Target, a prophage protein from Streptococcus suis: MIWNVKGTDYKLRLSTRQACEVEEKLGVNLLKIFMPKPGEQFNLPPLKVMLLVVQGALQKFHHGIKLDDVYDLFDAYIDEGYGQTELMTDIIVPLFEVSGFIPRNKEKEEPTLTAVE

Starting nanobody (VHH): QVQLVESGGGLVQPGGSLRLSCVASGFDPSTTIIATMGWFRQAPGKEREGLSLIYVDFGNITSYSDSVKGRFTISRDNAKNTVYLQMNSLKPEDTAVYYCVADLLRNNVVNQYWGQGTQVTVSS

Predicted structure:
Amino acid sequence: MIWNVKGTDYKLRLSTRQACEVEEKLGVNLLKIFMPKPGEQFNLPPLKVMLLVVQGALQKFHHGIKLDDVYDLFDAYIDEGYGQTELMTDIIVPLFEVSGFIPRNKEKEEPTLTAVE
Amino acid sequence: QVQLVESGGGLVQPGGSLRLSCVASGFDPSTTIIATMGWFRQAPGKEREGLSLIYVDFGNITSYSDSVKGRFTISRDNAKNTVYLQMNSLKPEDTAVYYCVADLLRNNVVNQYWGQGTQVTVSS
């Protein structure tokens, strides 16, 4: 998938290897970070957790990108009027869906073309 | 003004079933994200208990408390901003007021909204 930041397209793919490496850095299972708990008020994951996932997803196409580079990308993203909410909805969730970590919600989906099912 | 409206409560015999509905309205969908919707219940003299939760705009993930897992099913209809709770194999212990709850996100701020509650009574 593509993340556009200030006119530059960044390719994102969270491979199995990168997912394992991110889990090792975090010390937790990625799915557990996003698992809802009944009675728990919604909170976005910590920003650093989200940016470590983005860093891992950048490695296949942008080898050697550092976490500090991802901070600079996120700062540029904020300058365009986005934030943690958009990082979650527009980047993290679609990344996990296309990488097979969570199911796609077809009932919520508004496709670019008219929906047919 | 955000509103959550529950329906589908009532009286049912043990082992029976009910389906609760909750409709969310009164917000601008272009600026407001529904993060989660879920169900709580409160029996007389007890603390509120979280039962089930579904992500709405953050993927298709659901969860359940151990007390209802396997008997209750949460689902949603995004076209109607509606969440459902299908309650099967009801027990007298399930007697409570059931509340719909939604966490809405706007400008990185989460606000929590509650419905008025609907009574469910499980009795012979």

The site centers on a proline-containing target loop running from Met35 to Leu44, with helical surfaces around Thr85 and Val93 and a second loop beginning near Ile102. Numbering is sequential along each chain and follows no antibody scheme. Every structure and every effect on binding described here is a computational prediction, not an experimental measurement. Each mutant is built on and compared with the template, the best design so far.

G59N replaces a CDR2 glycine that only grazes target Val93, Glu97 and Ile102. The mutant ranks far better and becomes the template. Asn59 hydrogen-bonds to target Glu97 and the backbone of Pro103, and rests against Asn105. Its amide probably helps by reaching polar partners that glycine cannot. Nearby, binder Tyr55 gains a hydrogen bond to the target's Pro36 backbone.

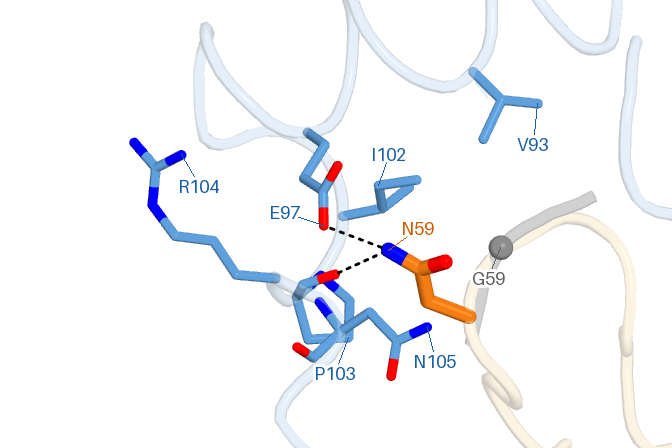
G59N, with the old residue gray, the new one orange and target residues, including Glu97, Pro103 and Asn105, blue. The close-ups each come from a single predicted structure, whose polar contacts are dashed; the text follows the consensus of the predictions, so the two can differ.

Y55W+F58L+D103E alters CDR2 and CDR3. Tyr55 lies against target Met35 and Pro36, Phe58 meets a hydrophobic target patch (Phe34, Met35, Val93, Phe96, Ile102), and Asp103 hydrogen-bonds to the target's Phe42 backbone. The calculation strongly disfavors the combination. It yields no reliable pose, so contacts cannot explain the loss.

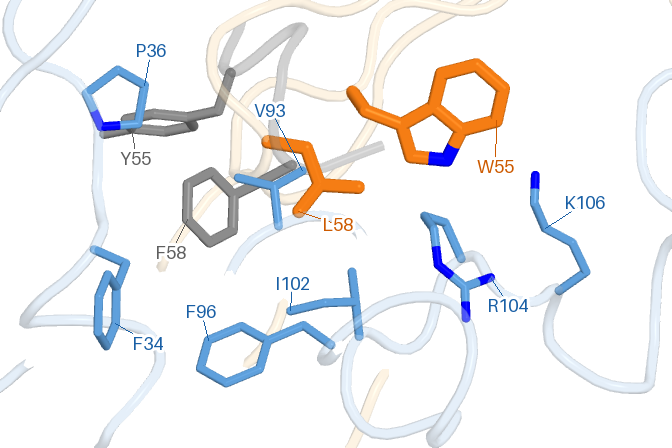
F58L and Y55W near target Phe34, Pro36, Val93 and Ile102.

N59F+L105N exchanges the asparagine bonded to target Glu97 and Pro103, along with a CDR3 leucine touching target Leu44 and Thr85. This mutant ranks far worse and cannot be placed with confidence. Lost hydrogen bonds at 59, lost nonpolar contact at 105, or both could be responsible.

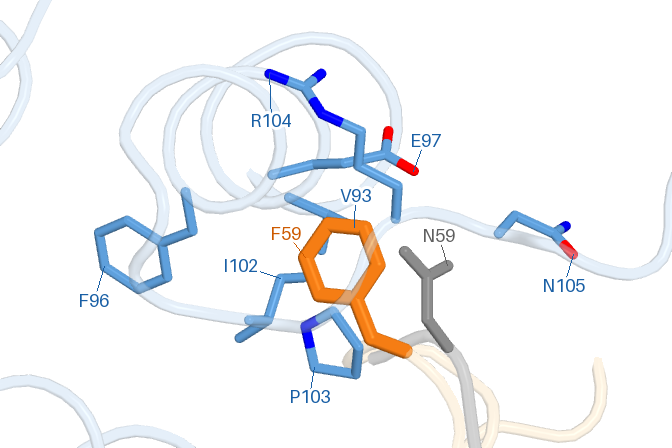
N59F laid onto the template's pose, beside target Glu97, Pro103 and Asn105.

In I33N+F58W+D103Q, the outgoing residues are Ile33 of CDR1, against target Thr89; Phe58, on the hydrophobic patch; and Asp103, bonded to target Phe42. The result ranks far worse. With no dependable model of the complex, the cause stays unresolved.

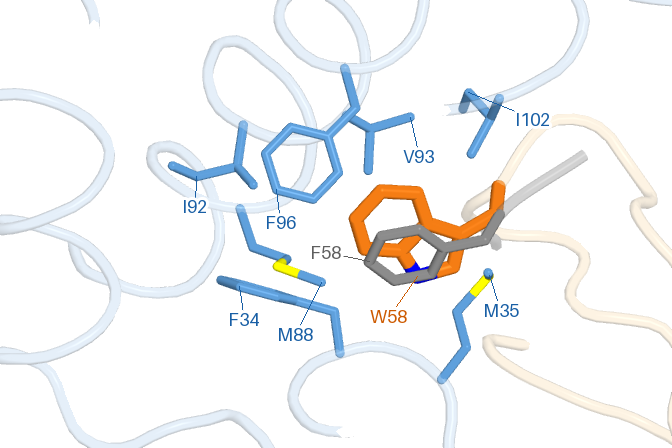
F58W among target Phe34, Met35, Val93 and Phe96.

L53S+F58L+Q112S shortens Leu53, which touches target Pro36 and Pro38; Phe58, on the hydrophobic patch; and Gln112 of CDR3, which scarcely reaches target Gln41. The calculation favors this mutant, and all three replacements enter the template. Ser53 keeps only target Pro38, Leu58 sits against target Phe34 and Met35, and Ser112 hydrogen-bonds to target Gln41. That bond or an easier fit at 58 may account for the gain.

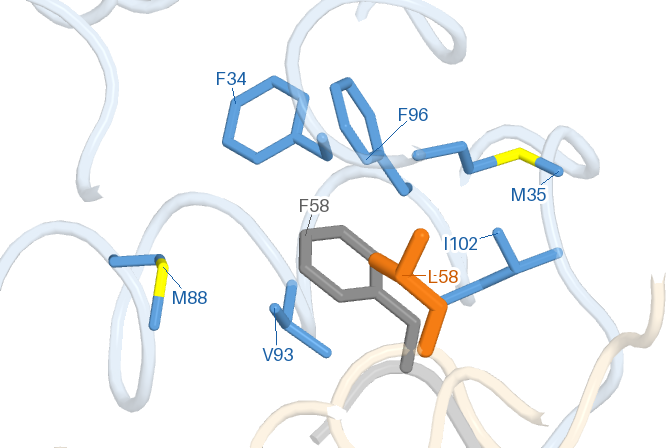
F58L with target Phe34, Met35, Val93 and Ile102.

Y55F+D57G removes the hydroxyl from Tyr55, which bonds to the target's Pro36 backbone, and the side chain from Asp57, at the edge of target Phe42, Met88 and Val93. The pair is strongly disfavored. No trustworthy pose emerges, so a missing hydrogen bond and a floppier CDR2 are only possible explanations.

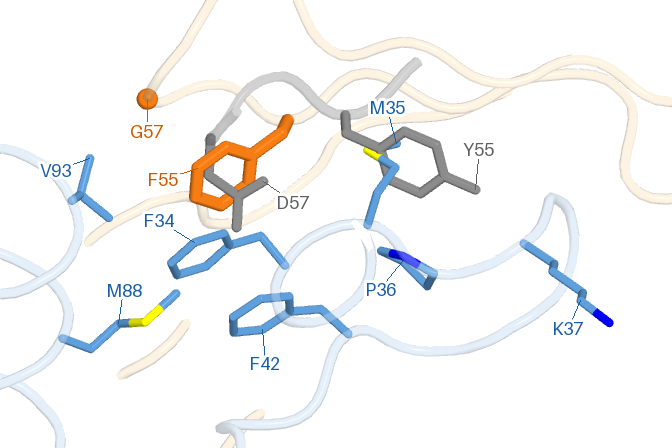
Y55F and D57G near target Pro36, Phe42, Met88 and Val93.

Y55L+D57L+N59H changes those same two residues and also Asn59, the partner of target Glu97 and Pro103. The ranking is about level, and the template stays. Leu55 touches target Met35 and Phe42 but lacks the Pro36 bond, while Leu57 settles against target Phe42, Met88 and Val93. His59 keeps the bond to target Pro103 and contacts Glu97 without bonding to it. Added nonpolar contact plausibly offsets the lost hydrogen bonds.

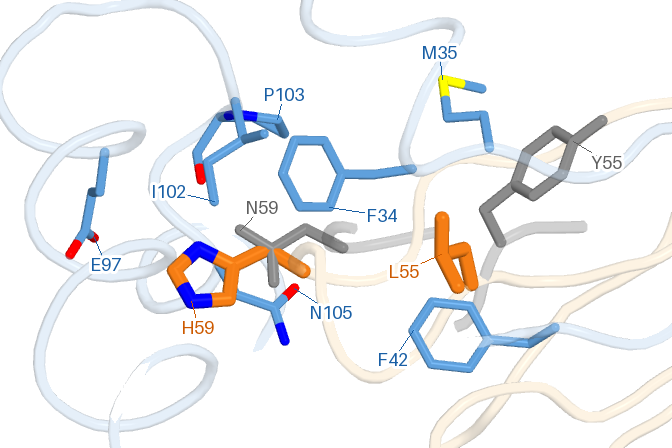
N59H and Y55L with target Met35, Phe42, Glu97 and Pro103.

L58F, alone, returns phenylalanine to the position where leucine contacts target Phe34 and Met35. It ranks far worse. The binder shifts, the ring lies against target Phe42, Met88 and Thr89, and the hydrogen bonds to the target's Pro36 and Pro103 backbones disappear. In this template, the smaller leucine appears to let its CDR2 neighbors sit where they can make those bonds.

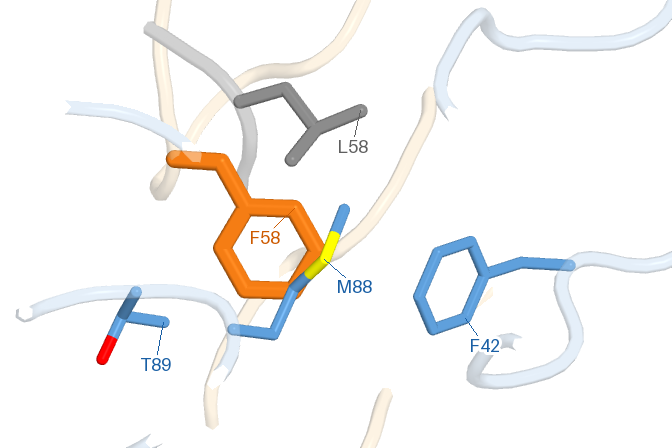
L58F with the old binder laid onto the new pose, beside target Phe42, Met88 and Thr89.

S53L restores leucine in place of a serine touching target Pro38. The mutant ranks better and is carried forward. Leu53 spans target Pro36 and Pro38, and binder Thr36 regains contact with target Phe42. The proline rings likely suit a nonpolar partner, which suggests that the earlier L53S was a cost masked by its companions.

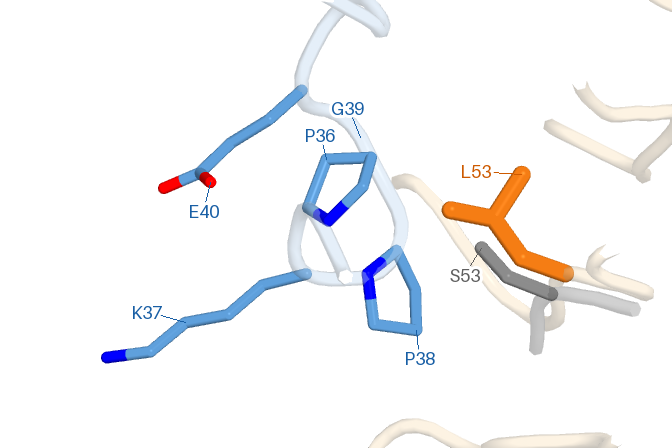
S53L alongside the target loop from Pro36 to Glu40.

L53Y+Y55D+D103I replaces residues along that loop: Leu53 on the target's prolines, Tyr55 on its Met35 and Pro36, and Asp103 on its Gln41 and Phe42. The calculation heavily disfavors the set and finds no convincing pose. Crowding at 53, charge against a nonpolar surface at 55 and a lost hydrogen bond at 103 are all candidates.

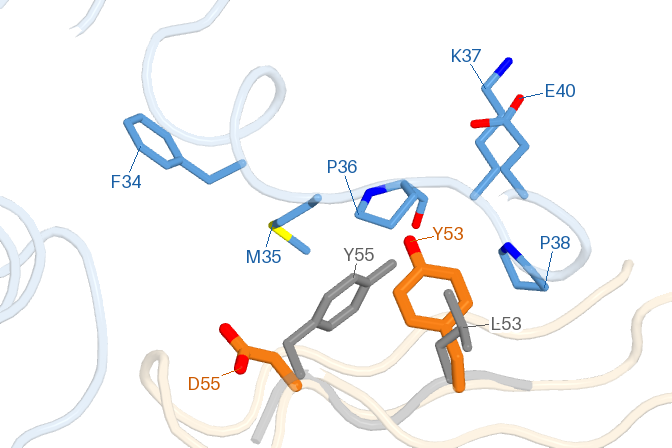
L53Y and Y55D laid onto the template's pose, near target Met35, Pro36 and Pro38.

Y55I+L105Y swaps out the tyrosine bonded to target Pro36 and the leucine resting on target Leu44 and Thr85. The mutant ranks far worse. In a shifted pose, Ile55 touches target Pro36 without a hydrogen bond and loses Met35, while Tyr105 adds target Phe42. The extra aromatic contact seems either insufficient compensation or itself disruptive.

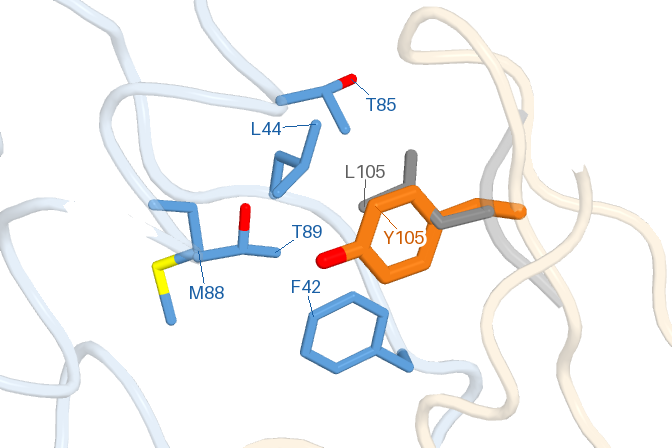
L105Y with target Phe42, Leu44 and Thr85.

D57I+S112R changes Asp57, still marginal to target Phe42, Met88 and Val93, and Ser112, bonded to target Gln41. Favored by the calculation, this pair joins the template. Ile57 leans on target Phe42, and Arg112 lies along target Gln41 while hydrogen-bonding to the Gly39 and Glu40 backbone. The backbone of binder Val110 also bonds to target Gln41. A nonpolar neighbor for the phenyl ring and arginine's long reach may both help, but their shares cannot be separated.

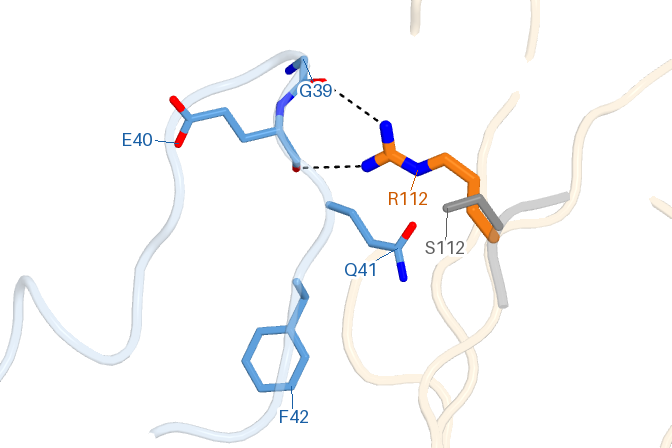
S112R beside target Gly39, Glu40, Gln41 and Phe42.

A35L enlarges a CDR1 alanine in contact with target Phe42. It ranks worse. Leu35 meets the same ring, but binder Ser63 loses target Pro38 and binder Asn108 loses target Gln84. The added bulk probably nudges other parts of the interface apart.

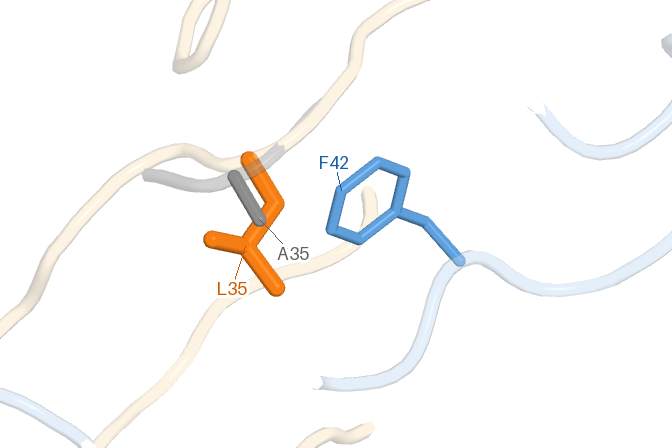
A35L next to target Phe42.

Y55P+L105T again replaces the tyrosine on target Met35 and Pro36 and the leucine on target Leu44 and Thr85. The calculation disfavors it by a wide margin. Pro55 retains only target Met35, and Thr105 hardly reaches leucine's former partners. Both side chains are likely too short, and proline may also distort CDR2.

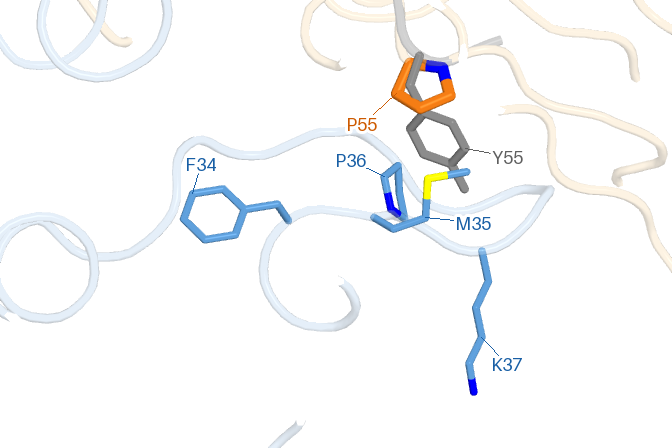
Y55P with target Phe34, Met35, Pro36 and Lys37.

I61L moves the branch point of a CDR2 side chain lying against target Met35, Ile102 and Pro103. The ranking is essentially unchanged, so the template keeps Ile61. Leucine meets the same partners, suggesting that this surface accepts either shape.

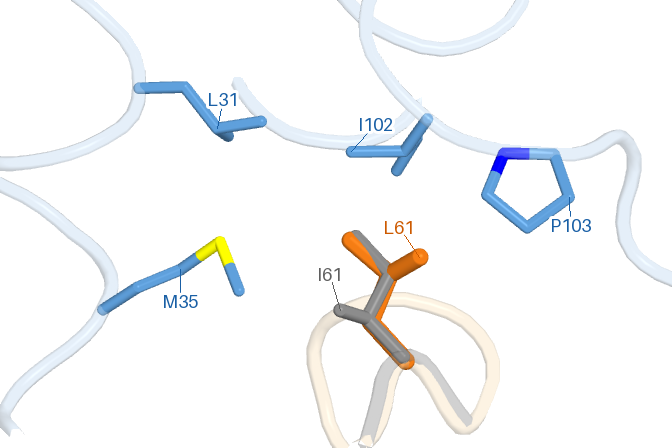
I61L among target Leu31, Met35, Ile102 and Pro103.

The best design overall carries D57I+F58L+G59N+Q112R relative to the start. It ranks far better than the starting nanobody, and its interface is predicted with confidence.

Final sequence: QVQLVESGGGLVQPGGSLRLSCVASGFDPSTTIIATMGWFRQAPGKEREGLSLIYVILNNITSYSDSVKGRFTISRDNAKNTVYLQMNSLKPEDTAVYYCVADLLRNNVVNRYWGQGTQVTVSS

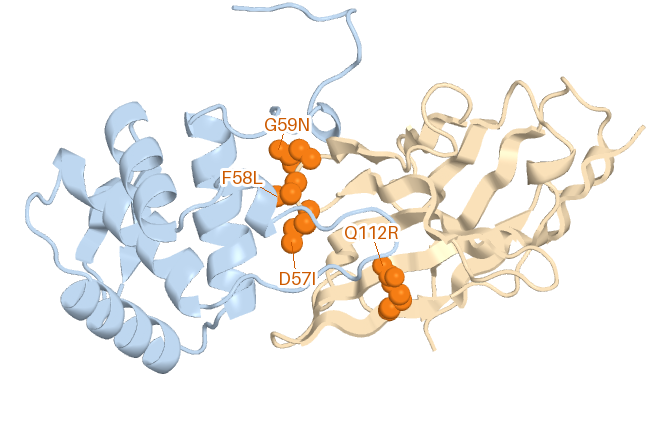
The final complex, with the target pale blue, the binder pale orange and the side chains that differ from the start as orange spheres.

Against this target, the predictions favor a CDR2 that combines nonpolar packing with well-placed hydrogen bonds. Single replacements give the clearest support to Asn59, facing target Glu97 and the Pro103 backbone; Leu58, on target Phe34 and Met35; and Leu53, by target Pro38. Position 61 takes isoleucine or leucine. Ile57 beside target Phe42 and Arg112 on the target's Gly39 and Glu40 backbone are favored as a pair.

The modelled interface also rests on Tyr55 at target Pro36, Asp103 at target Phe42, and Leu105 and Asn108 around target Thr85. None is changed alone, so the case for keeping them is less direct, and leucine at 55 is tolerated alongside Leu57 and His59. The predictions argue against added bulk at binder positions 35 and 58, serine at 53, and combinations that give up hydrogen bonds to the target's backbone without enough packing in return.